The target is a ketoreductase (KR) domain-containing protein from leotiomyceta.

Target sequence: MDPSFDSRAQFPSHNEPRVWVITAGDSPIGISVARQVLAHGDYAFLGLAHTALERDERRRREFDAFLAEVEGHRAEGWERRMKTVPLDIRMMGECQAVIADAVATFGRVDILLCCTSQALIGTVEELSASTQTMNLVRDQFEINYFGPLNIIKAVLPYMRRERSGHVMILSGITAHIGTPGLGMYCAAGWALEGFCDSLAYEIAPFNVKLTIFQCSIEIGILTNLVTSVPPIFPAYSPANNQAPLFRGILNHLVPQLPDAAGSYGSPASPSATRDESARVSSIENGPFSAPEVVSMHPPLSSAHLEVLVSETVYAITSIGGHENPPSRHIVGQEGVASIKEKLKTVSEELEDFIQASFAVDVGADSDIMPGMNEGS

Starting binder sequence: MSEEKKELIKRREIIKEYLEKAEKWYEKLQKEQEEKGEANYIIRQLMEYAKIMMMQAKEFIKLLERFIEVD

Co-folded model of the target and the binder:
């Protein structure tokens, strides 16, 4: 390990060790943040999703390696300053229990980091093709919208009572940039950020802060469970559609996903991607277990995971618990450029049509309809 | 060079091909817009789609280059 890497984490100044509650603490971002938090001398309370640990051998090995690392730092007190518990944030009762346990164990909750996310790939017609694919859409909102609401609602009474706290949400630029083939993933992110914007005003009087981190699409896809529905409509295949589909680019980043050119009308072969526990065949019989649906955690080496998450983890540790944090933080130069381009497009269209927006007050000129002249 | 590194280079080159296709598509759409007028709704939507493809392809290429450097 390169010792200089650890010296690059920068935390805001503070007087006492802080308590972090991290959802999906078994995710690549959750593990990396927890490592930095422990190395800094703070406390880490990790809610574990478990689905990845049960279904994905690589994820299990990464998490077990992290637990061994924590034990190896016993002299530095890491084991005393960390606790892990199961947490399905879709279940409000579990959220309440986890926050209560964090307070009972470490005395307080200073920072909530919500890392829980899943991605759903498909055109809107593909996602409407069956009851099972329609259930995937509902689950997208359960996991990416209602889940974060549950854990936020669970933590707020404690933070409000202490008049201290920082809620941090891991989101994506897809919450501002509609991306073809990711429509429901984008929608859940937009909904979460809309809720968070309103909530920030409500909790500010209690000295509770909220920061939204907007990460690149590859962060959301590669660090989380990704679910792709089969590409069953010929109109969307490359043979019949001259416009490139986002699936084509994504399939060369995650080659195990079904694509319209290579696996049209047929699910990916189980043997090619089946030995990877990242392909989650949920035994819970939910929408993710439907035939012809591919759910997986993209396989990445430890070195690639570190490269992937390092900027995001640096941003989280640099902002978490800050006395004056941003409301939104866009991670990475490419993300900033993408958001700037989106804002430019919105502004230009606004200006192109701004006169029409003012047209209702066009008064008594001869170039309007005769009845409108008399109405002014 | 490792087999993993060769595979990453292959994927990067294929995504570069997607980027080139999206760039050519965008240029074609710009010419169509100039010929048909500024307010054509469909051409505007397709140009935005092409821009999203280009931006995302560039992001993925950069990520793969960082993966290649670590290997």
């Amino acid at each position: 390990m390169d010792p200089s890497f650890d010296s690059r984490a920068q935390f805001p100044s503070h007087n006492e060790p802080r308590v972090w509650v991290i959802t999906a603490g078994d995710s690549p971002i959750g593990i990396s943040v927890a490592r930095q938090v422990l190395a800094h001398g703070d406390y880490a309370f990790l809610g574990l999703a478990h689905t990845a640990l049960e279904r994905d051998e690589r994820r299990r090995r990464e998490f077990d390696a992290f637990l061994a690392e924590v034990e190896g730092h016993r002299a530095e007190g890491w084991e005393r300053r960390m606790k892990t518990v199961p947490l399905d944030i879709r279940m409000m009762g579990e959220c309440q229990a986890v926050i209560a346990d964090a307070v009972a164990t470490f005395g307080r909750v200073d920072i909530l980091l919500c890392c829980t996310s899943q991605a759903l790939i498909g055109t809107v017609e593909e996602l409407s093709a069956s009851t099972q694919t329609m259930n995937l859409v509902r689950d997208q909102f359960e996991i990416n919208y209602f889940g974060p609401l549950n854990i936020i609602k669970a933590v707020l009474p404690y933070m409000r009572r202490e008049r201290s706290g920082h809620v941090m949400i891991l989101s994506g630029i897809t919450a501002h940039i509609g991306t073809p083939g990711l429509g429901m993933y984008c929608a859940a992110g937009w909904a979460l950020e809309g809720f968070c914007d309103s909530l920030a005003y409500e909790i500010a009087p209690f000295n509770v802060k909220l920061t939204i981190f907007q990460c690149s699409i590859e962060i959301g896809i590669l660090t989380n469970l990704v679910t792709s529905v089969p590409p069953i409509f010929p109109a969307y295949s490359p043979a019949n559609n001259q416009a490139p589909l986002f699936r084509g680019i994504l399939n060369h980043l995650v080659p195990q996903l079904p694509d319209a050119a290579g696996s049209y009308g047929s699910p990916a072969s189980p043997s090619a991607t089946r030995d990877e526990s990242a392909r989650v065949s949920s035994i819970e019989n939910g929408p993710f277990s439907a035939p012809e649906v591919v759910s997986m955690h993209p396989p990445l080496s430890s070195a690639h995971l570190e490269v992937l998450v390092s900027e995001t983890v640096y941003a989280i540790t640099s902002i978490g618990g800050h006395e004056n944090p941003p409301s939104r933080h866009i991670v990475g130069q490419e993300g900033v450029a993408s958001i700037k381009e989106k804002l430019k497009t919105v502004s230009e269209e606004l200006e192109d049509f701004i006169q029409a927006s003012f047209a209702v007050d066009v008064g008594a000129d001869s170039d309007i309809m005769p009845g409108m002249n008399e109405g002014s | 060079m490792s087999e993993e590194k060769k595979e990453l280079i292959k994927r990067r080159e294929i995504i570069k091909e997607y980027l080139e296709k999206a760039e050519k598509w965008y240029e074609k759409l710009q010419k169509e817009q100039e010929e048909k007028g500024e307010a054509n709704y469909i051409i505007r939507q397709l140009m935005e789609y092409a821009k999203i493809m280009m931006m995302q392809a560039k992001e993925f290429i950069k990520l793969l280059e960082r993966f290649i450097e670590v290997d």

Every structure and every effect on binding described here was computed, not measured.

Round 1 put I15K, K51E, K62R and F67P into the starting binder, and the predicted outcome for engagement of the target was a large loss. The binder's F67 had lain against target L300, H304, V307 and L308, whereas proline only grazed V307 and probably strained the second helix too. The mutations at 51 and 62 removed salt bridges to target E341 and E334, respectively. The pose shifted, and although K15 made backbone hydrogen bonds with target H252 and Q256, no single mutation could be blamed amid so many changes. The starting design remained the template.

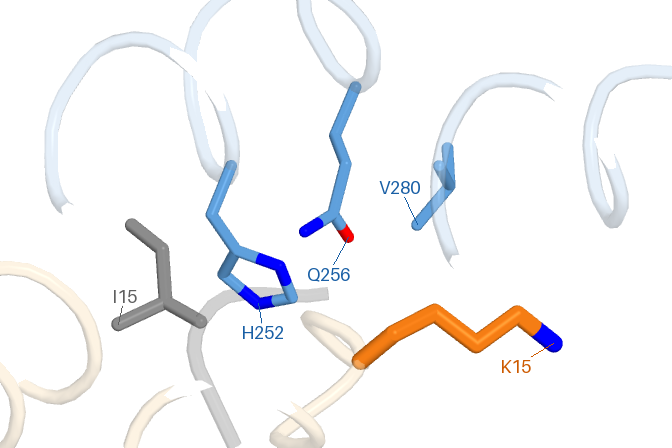
I15K near target H252, Q256 and V280, with the old binder laid onto the new pose, the old side chain gray, the new one orange and target residues blue. These views use one predicted model apiece and draw its polar contacts as dashes; the discussion ignores those that don't recur across predictions.

In round 2, introducing Y49H, M53W, M55Y and V70Y, all on the second helix, was predicted to lower binding. Binder H49 and Y70 kept their predecessors' partners, and Y55 extended from target S338 to I173 and E334. However, M53 had nestled among target P244, L245, F246 and I249, and tryptophan reached only P244. The rigid indole may have been too bulky there, though the pose also moved. The template was unchanged.

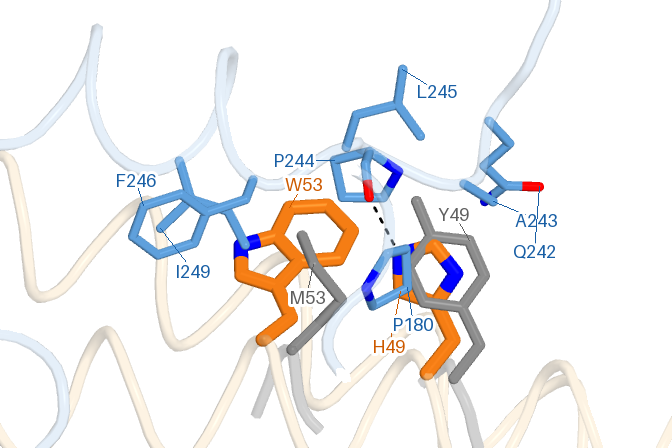
Y49H and M53W beside target P180, A243, P244, F246 and I249.

With the template as the baseline, R11Y and F67M in round 3 sharply lowered predicted affinity. On the binder's first helix, Y11 traded target P255 for L253, Q256 and L257, adding a hydrogen bond to the Q256 backbone. M67 held on to target L300 and H304 but let go of V307 and L308. Methionine is hydrophobic but lacks the broad, rigid face of phenylalanine, which seemed the likelier source of trouble. Neither mutation was kept.

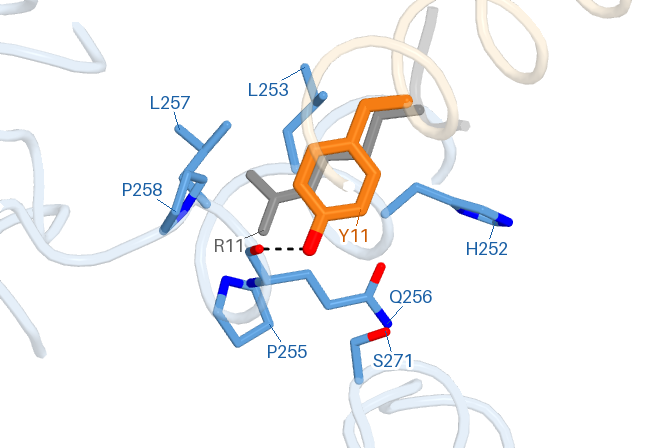
R11Y with target L253, P255, Q256 and L257.

Round 4 tried E17K and E59I, and the predicted outcome was essentially no change. Binder position 17 had no lasting contact with either charge. E59 had sat close to the like charge of target E218, and isoleucine removed that pairing while packing against E218 and E334. Perhaps the repulsion was mild, or covering acidic groups with a hydrocarbon cost as much as it saved. The template stayed.

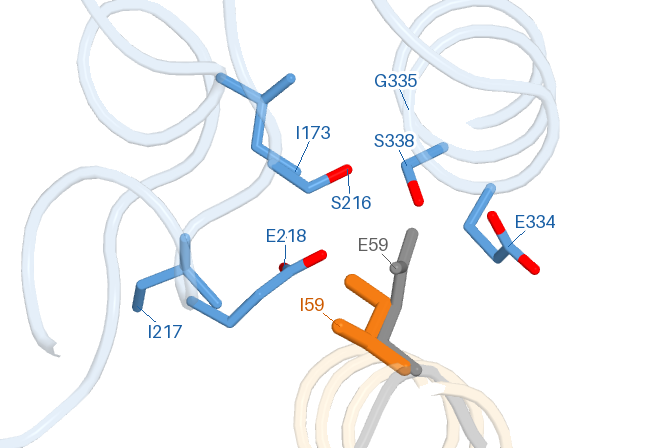
E59I next to target E218 and E334.

Introducing E48N and F67T in round 5 was predicted to weaken binding greatly. Binder residue 48 only brushed target T345 before and after, so suspicion fell on position 67, where threonine retained just H304. A short, polar, β-branched side chain could hardly cover the leucines and valine around it. A new salt bridge from binder R66 to target E311 did not rescue the design, and it was dropped.

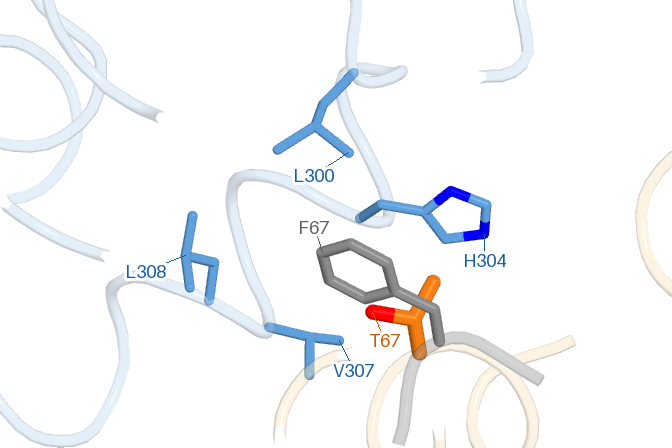
F67T facing target L300, H304, V307 and L308.

Against the same template, I15V, K51Q, I52L and R66E in round 6 brought a steep fall in predicted affinity. Binder Q51 could not form the salt bridge to target E341, and E66 lost the hydrogen bond that arginine had made to the target's V307 backbone. L52 touched target T179 instead of I177 and P180, while V15 moved from H252 to L253 and Q256 as the binder shifted. Giving up positive charges beside an acidic stretch of the target plausibly contributed. None of these went forward.

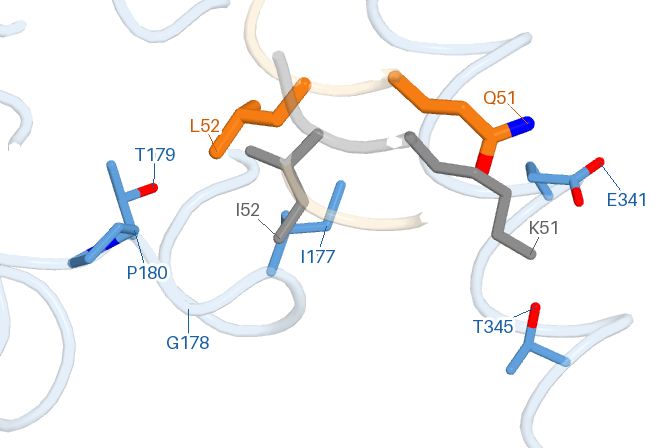
I52L and K51Q near target I177, T179, P180 and E341.

Round 7 combined M55L, F60Y, L64F and F67T, and the predicted outcome was a large loss. The binder could not be placed with confidence, so there were no new contacts to interpret. In the template, its F60 had sat among target E218, F246, I249, L250 and L253, with L64 also on L253 and M55 on S338. Disturbing that largely hydrophobic patch while removing the ring at 67 may have left too little to anchor the helix. The template was retained.

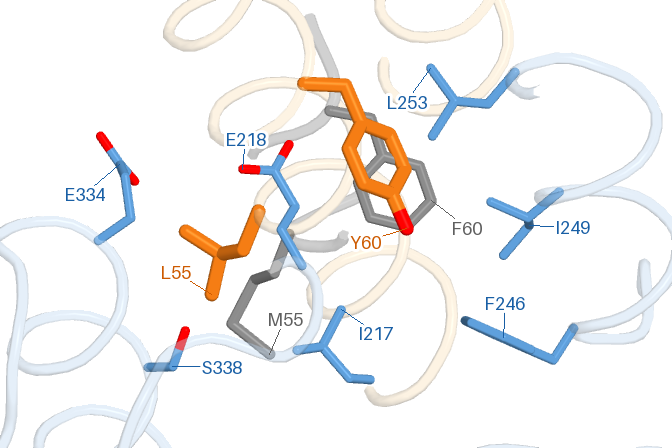
F60Y and M55L with target E218, F246, I249, L253 and S338.

In round 8, introducing R11L, I15R, E48R and F67W was expected to reduce binding severely. The contacts did not readily explain this. Binder R48 gained a salt bridge to target E349, and W67 reached L222 and hydrogen-bonded to the H304 backbone, though it lost L308. On the other side of the ledger, R15 made only glancing contact, L11 moved from target P255 to Q256, and binder D71 lost its hydrogen bond to H304. The set was discarded.

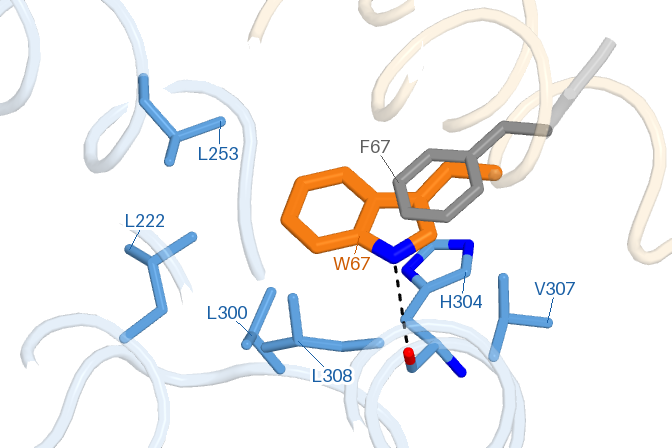
F67W among target L222, L300, H304, V307 and L308.

Relative to the template, E4Q, L8I, M55E and A57L in round 9 lowered predicted affinity. Binder Q4 and L57 made firmer contact with target H304 and I249, respectively, and I8 stayed marginal. E55, however, barely reached target A337 and S338, where methionine had packed against S338. It also brought a negative charge near target E334 and E341, a possible reason for the decline. The template stood.

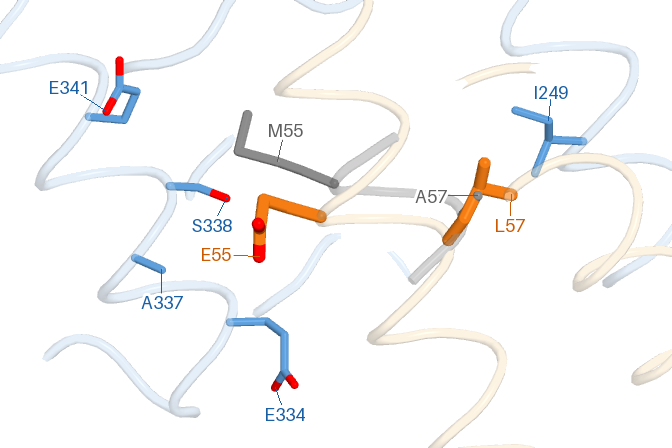
M55E and A57L near target I249, E334, S338 and E341.

Round 10 tested Y18W, I52Y, M53H and F67Y, and the predicted outcome for engagement was a loss. Binder W18 slid from target G248 toward H252 while keeping I249, and Y52 left P180 for E341 and K342 while keeping I177. H53 retained target P244 and I249 but not L245 or F246. Y67 gained target P258 and a hydrogen bond to the H304 backbone, at the expense of L308. The rings may have fitted less well than what they replaced, but the contacts singled out no cause. Nothing was carried forward.

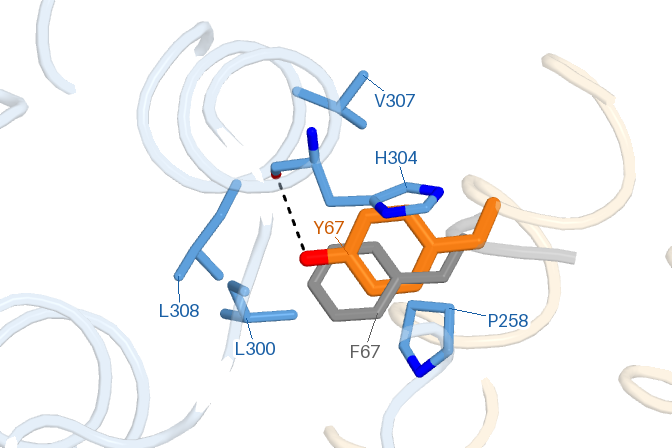
F67Y with target P258, L300, H304, V307 and L308.

Introducing A39G, I42T, Y49A and Q56I in round 11 was predicted to raise binding. Binder Q56 had packed only against target I217, whereas isoleucine also reached F246 and I249, putting a nonpolar side chain into a nonpolar hollow. A49 gave up tyrosine's contacts with target P180 and A243 and its hydrogen bond to the P244 backbone, and simply rested on P244. G39, in the binder's loop, and T42 made no lasting contact. Q56I offered the most natural explanation, but it was never tested alone. This design became the template, with all four mutations.

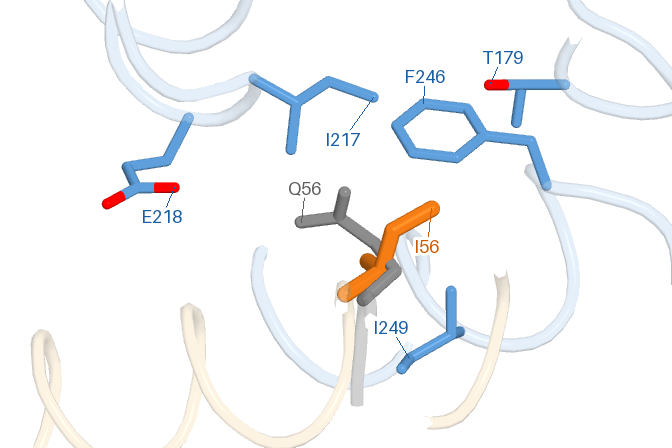
Q56I beside target I217, F246 and I249.

With that new baseline, E4K and R66Y in round 12 reduced predicted affinity. Binder E4 had been packing against target H304, and lysine made no steady contact. Y66 stayed on target V307 but exchanged arginine's hydrogen bond to that backbone for contacts with M1, D2 and P3. Chain ends are often mobile, so these may have been worth less than they appeared. The round 11 template was kept.

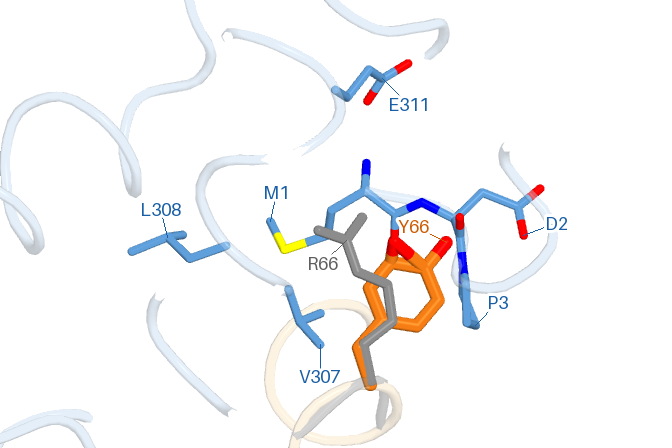
R66Y near target M1, D2, P3 and V307.

Round 13 brought L8T, A57V, F60Y and L63M, and the computed outcome was a loss. Binder V57 settled against target I249 and M63 added L222, while T8 loosened its hold on H304. Y60 kept target E218, I249 and L253 but lost F246 and L250, suggesting that a hydroxyl was unwelcome in this mostly hydrophobic site. That fitted round 7, though both rounds carried other mutations. The template did not change.

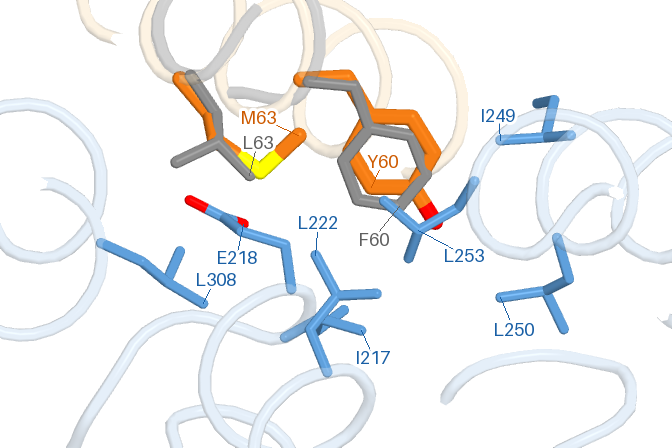
F60Y and L63M among target E218, L222, I249, L250, L253 and L308.

In round 14, introducing M53E and A57R was predicted to strengthen binding. Binder A57 had scarcely reached target I249, whereas arginine laid its aliphatic stem on I249 and hydrogen-bonded to H252. M53, by now resting on target P180 and P244, gave way to a glutamate touching P244 and I249. Spaced one helical turn apart, E53 and R57 might also have stabilized each other. The pose shifted, bringing binder L8 onto target P258 and R11 onto Q256 and the L257 backbone, but those contacts had also appeared in rounds 2 and 6, so they did not ensure a gain. Both mutations entered the template.

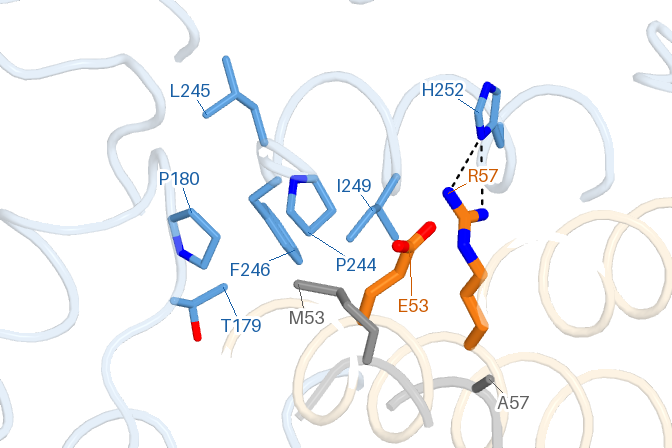
M53E and A57R with target P180, P244, I249 and H252.

Measured against this template, I15N, E17A, R57Y and F67Y in round 15 lowered predicted affinity. Binder N15 stayed on target Q256 and A17 picked up P270. Y57 packed against target H252 and L253 but lost arginine's hydrogen bond and its contact with I249. Y67 again bonded to the target's H304 backbone, this time losing L300. Either tyrosine could have been responsible, and the mutations were not kept.

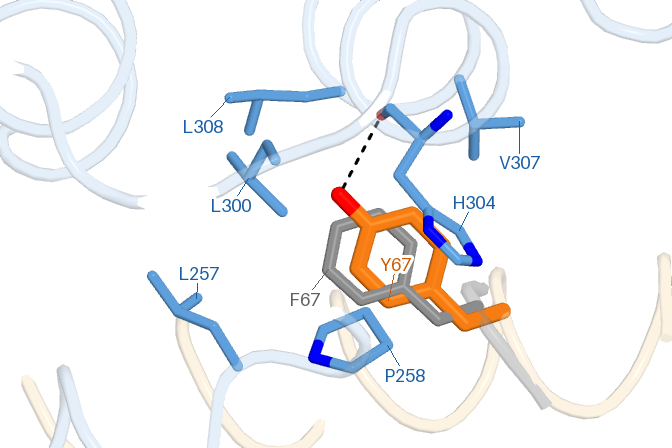
F67Y beside target P258, L300, H304 and V307.

The best design overall was therefore the one from round 14, carrying A39G, I42T, Y49A, M53E, Q56I and A57R. It was predicted to bind better than the start, with a confidently modelled interface.

Final binder sequence: MSEEKKELIKRREIIKEYLEKAEKWYEKLQKEQEEKGEGNYTIRQLMEAAKIEMMIRKEFIKLLERFIEVD

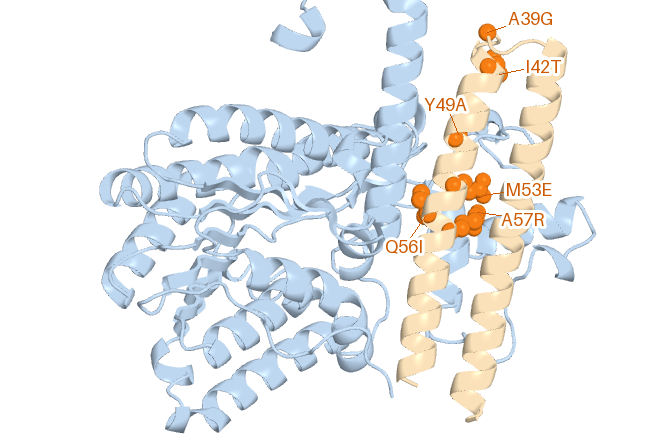
The whole final complex, with the target pale blue, the binder pale orange and side chains that differ from the start as orange spheres.

For this target, the predictions favored a binder whose second helix presented a hydrophobic stripe: isoleucine at 56 against target I217, F246 and I249, phenylalanine at 60 against I249 and L253, leucine at 63 against L308, and phenylalanine at 67 against P258, L300, H304 and V307. Binder I52 and M55 extended the stripe to target I177 and I173, and the first helix added support along target H252 to P258. At the edges, the favored design used long, positively charged side chains, with K51 paired to target E341, R57 bonded to H252 and R66 to the V307 backbone. It also accepted a small residue at 49 and glutamate at 53, while position 59 tolerated either glutamate or isoleucine.

The predictions argued most consistently against replacing binder F67, since every design that did so fell back, whether the substitute was smaller, larger or merely hydroxylated. They also disfavored designs with tyrosine at 60, rings at 53, or acidic residues at 51, 55 or 66. Because mutations always came in groups, these preferences were inferences, and new contacts alone were a poor guide to predicted binding.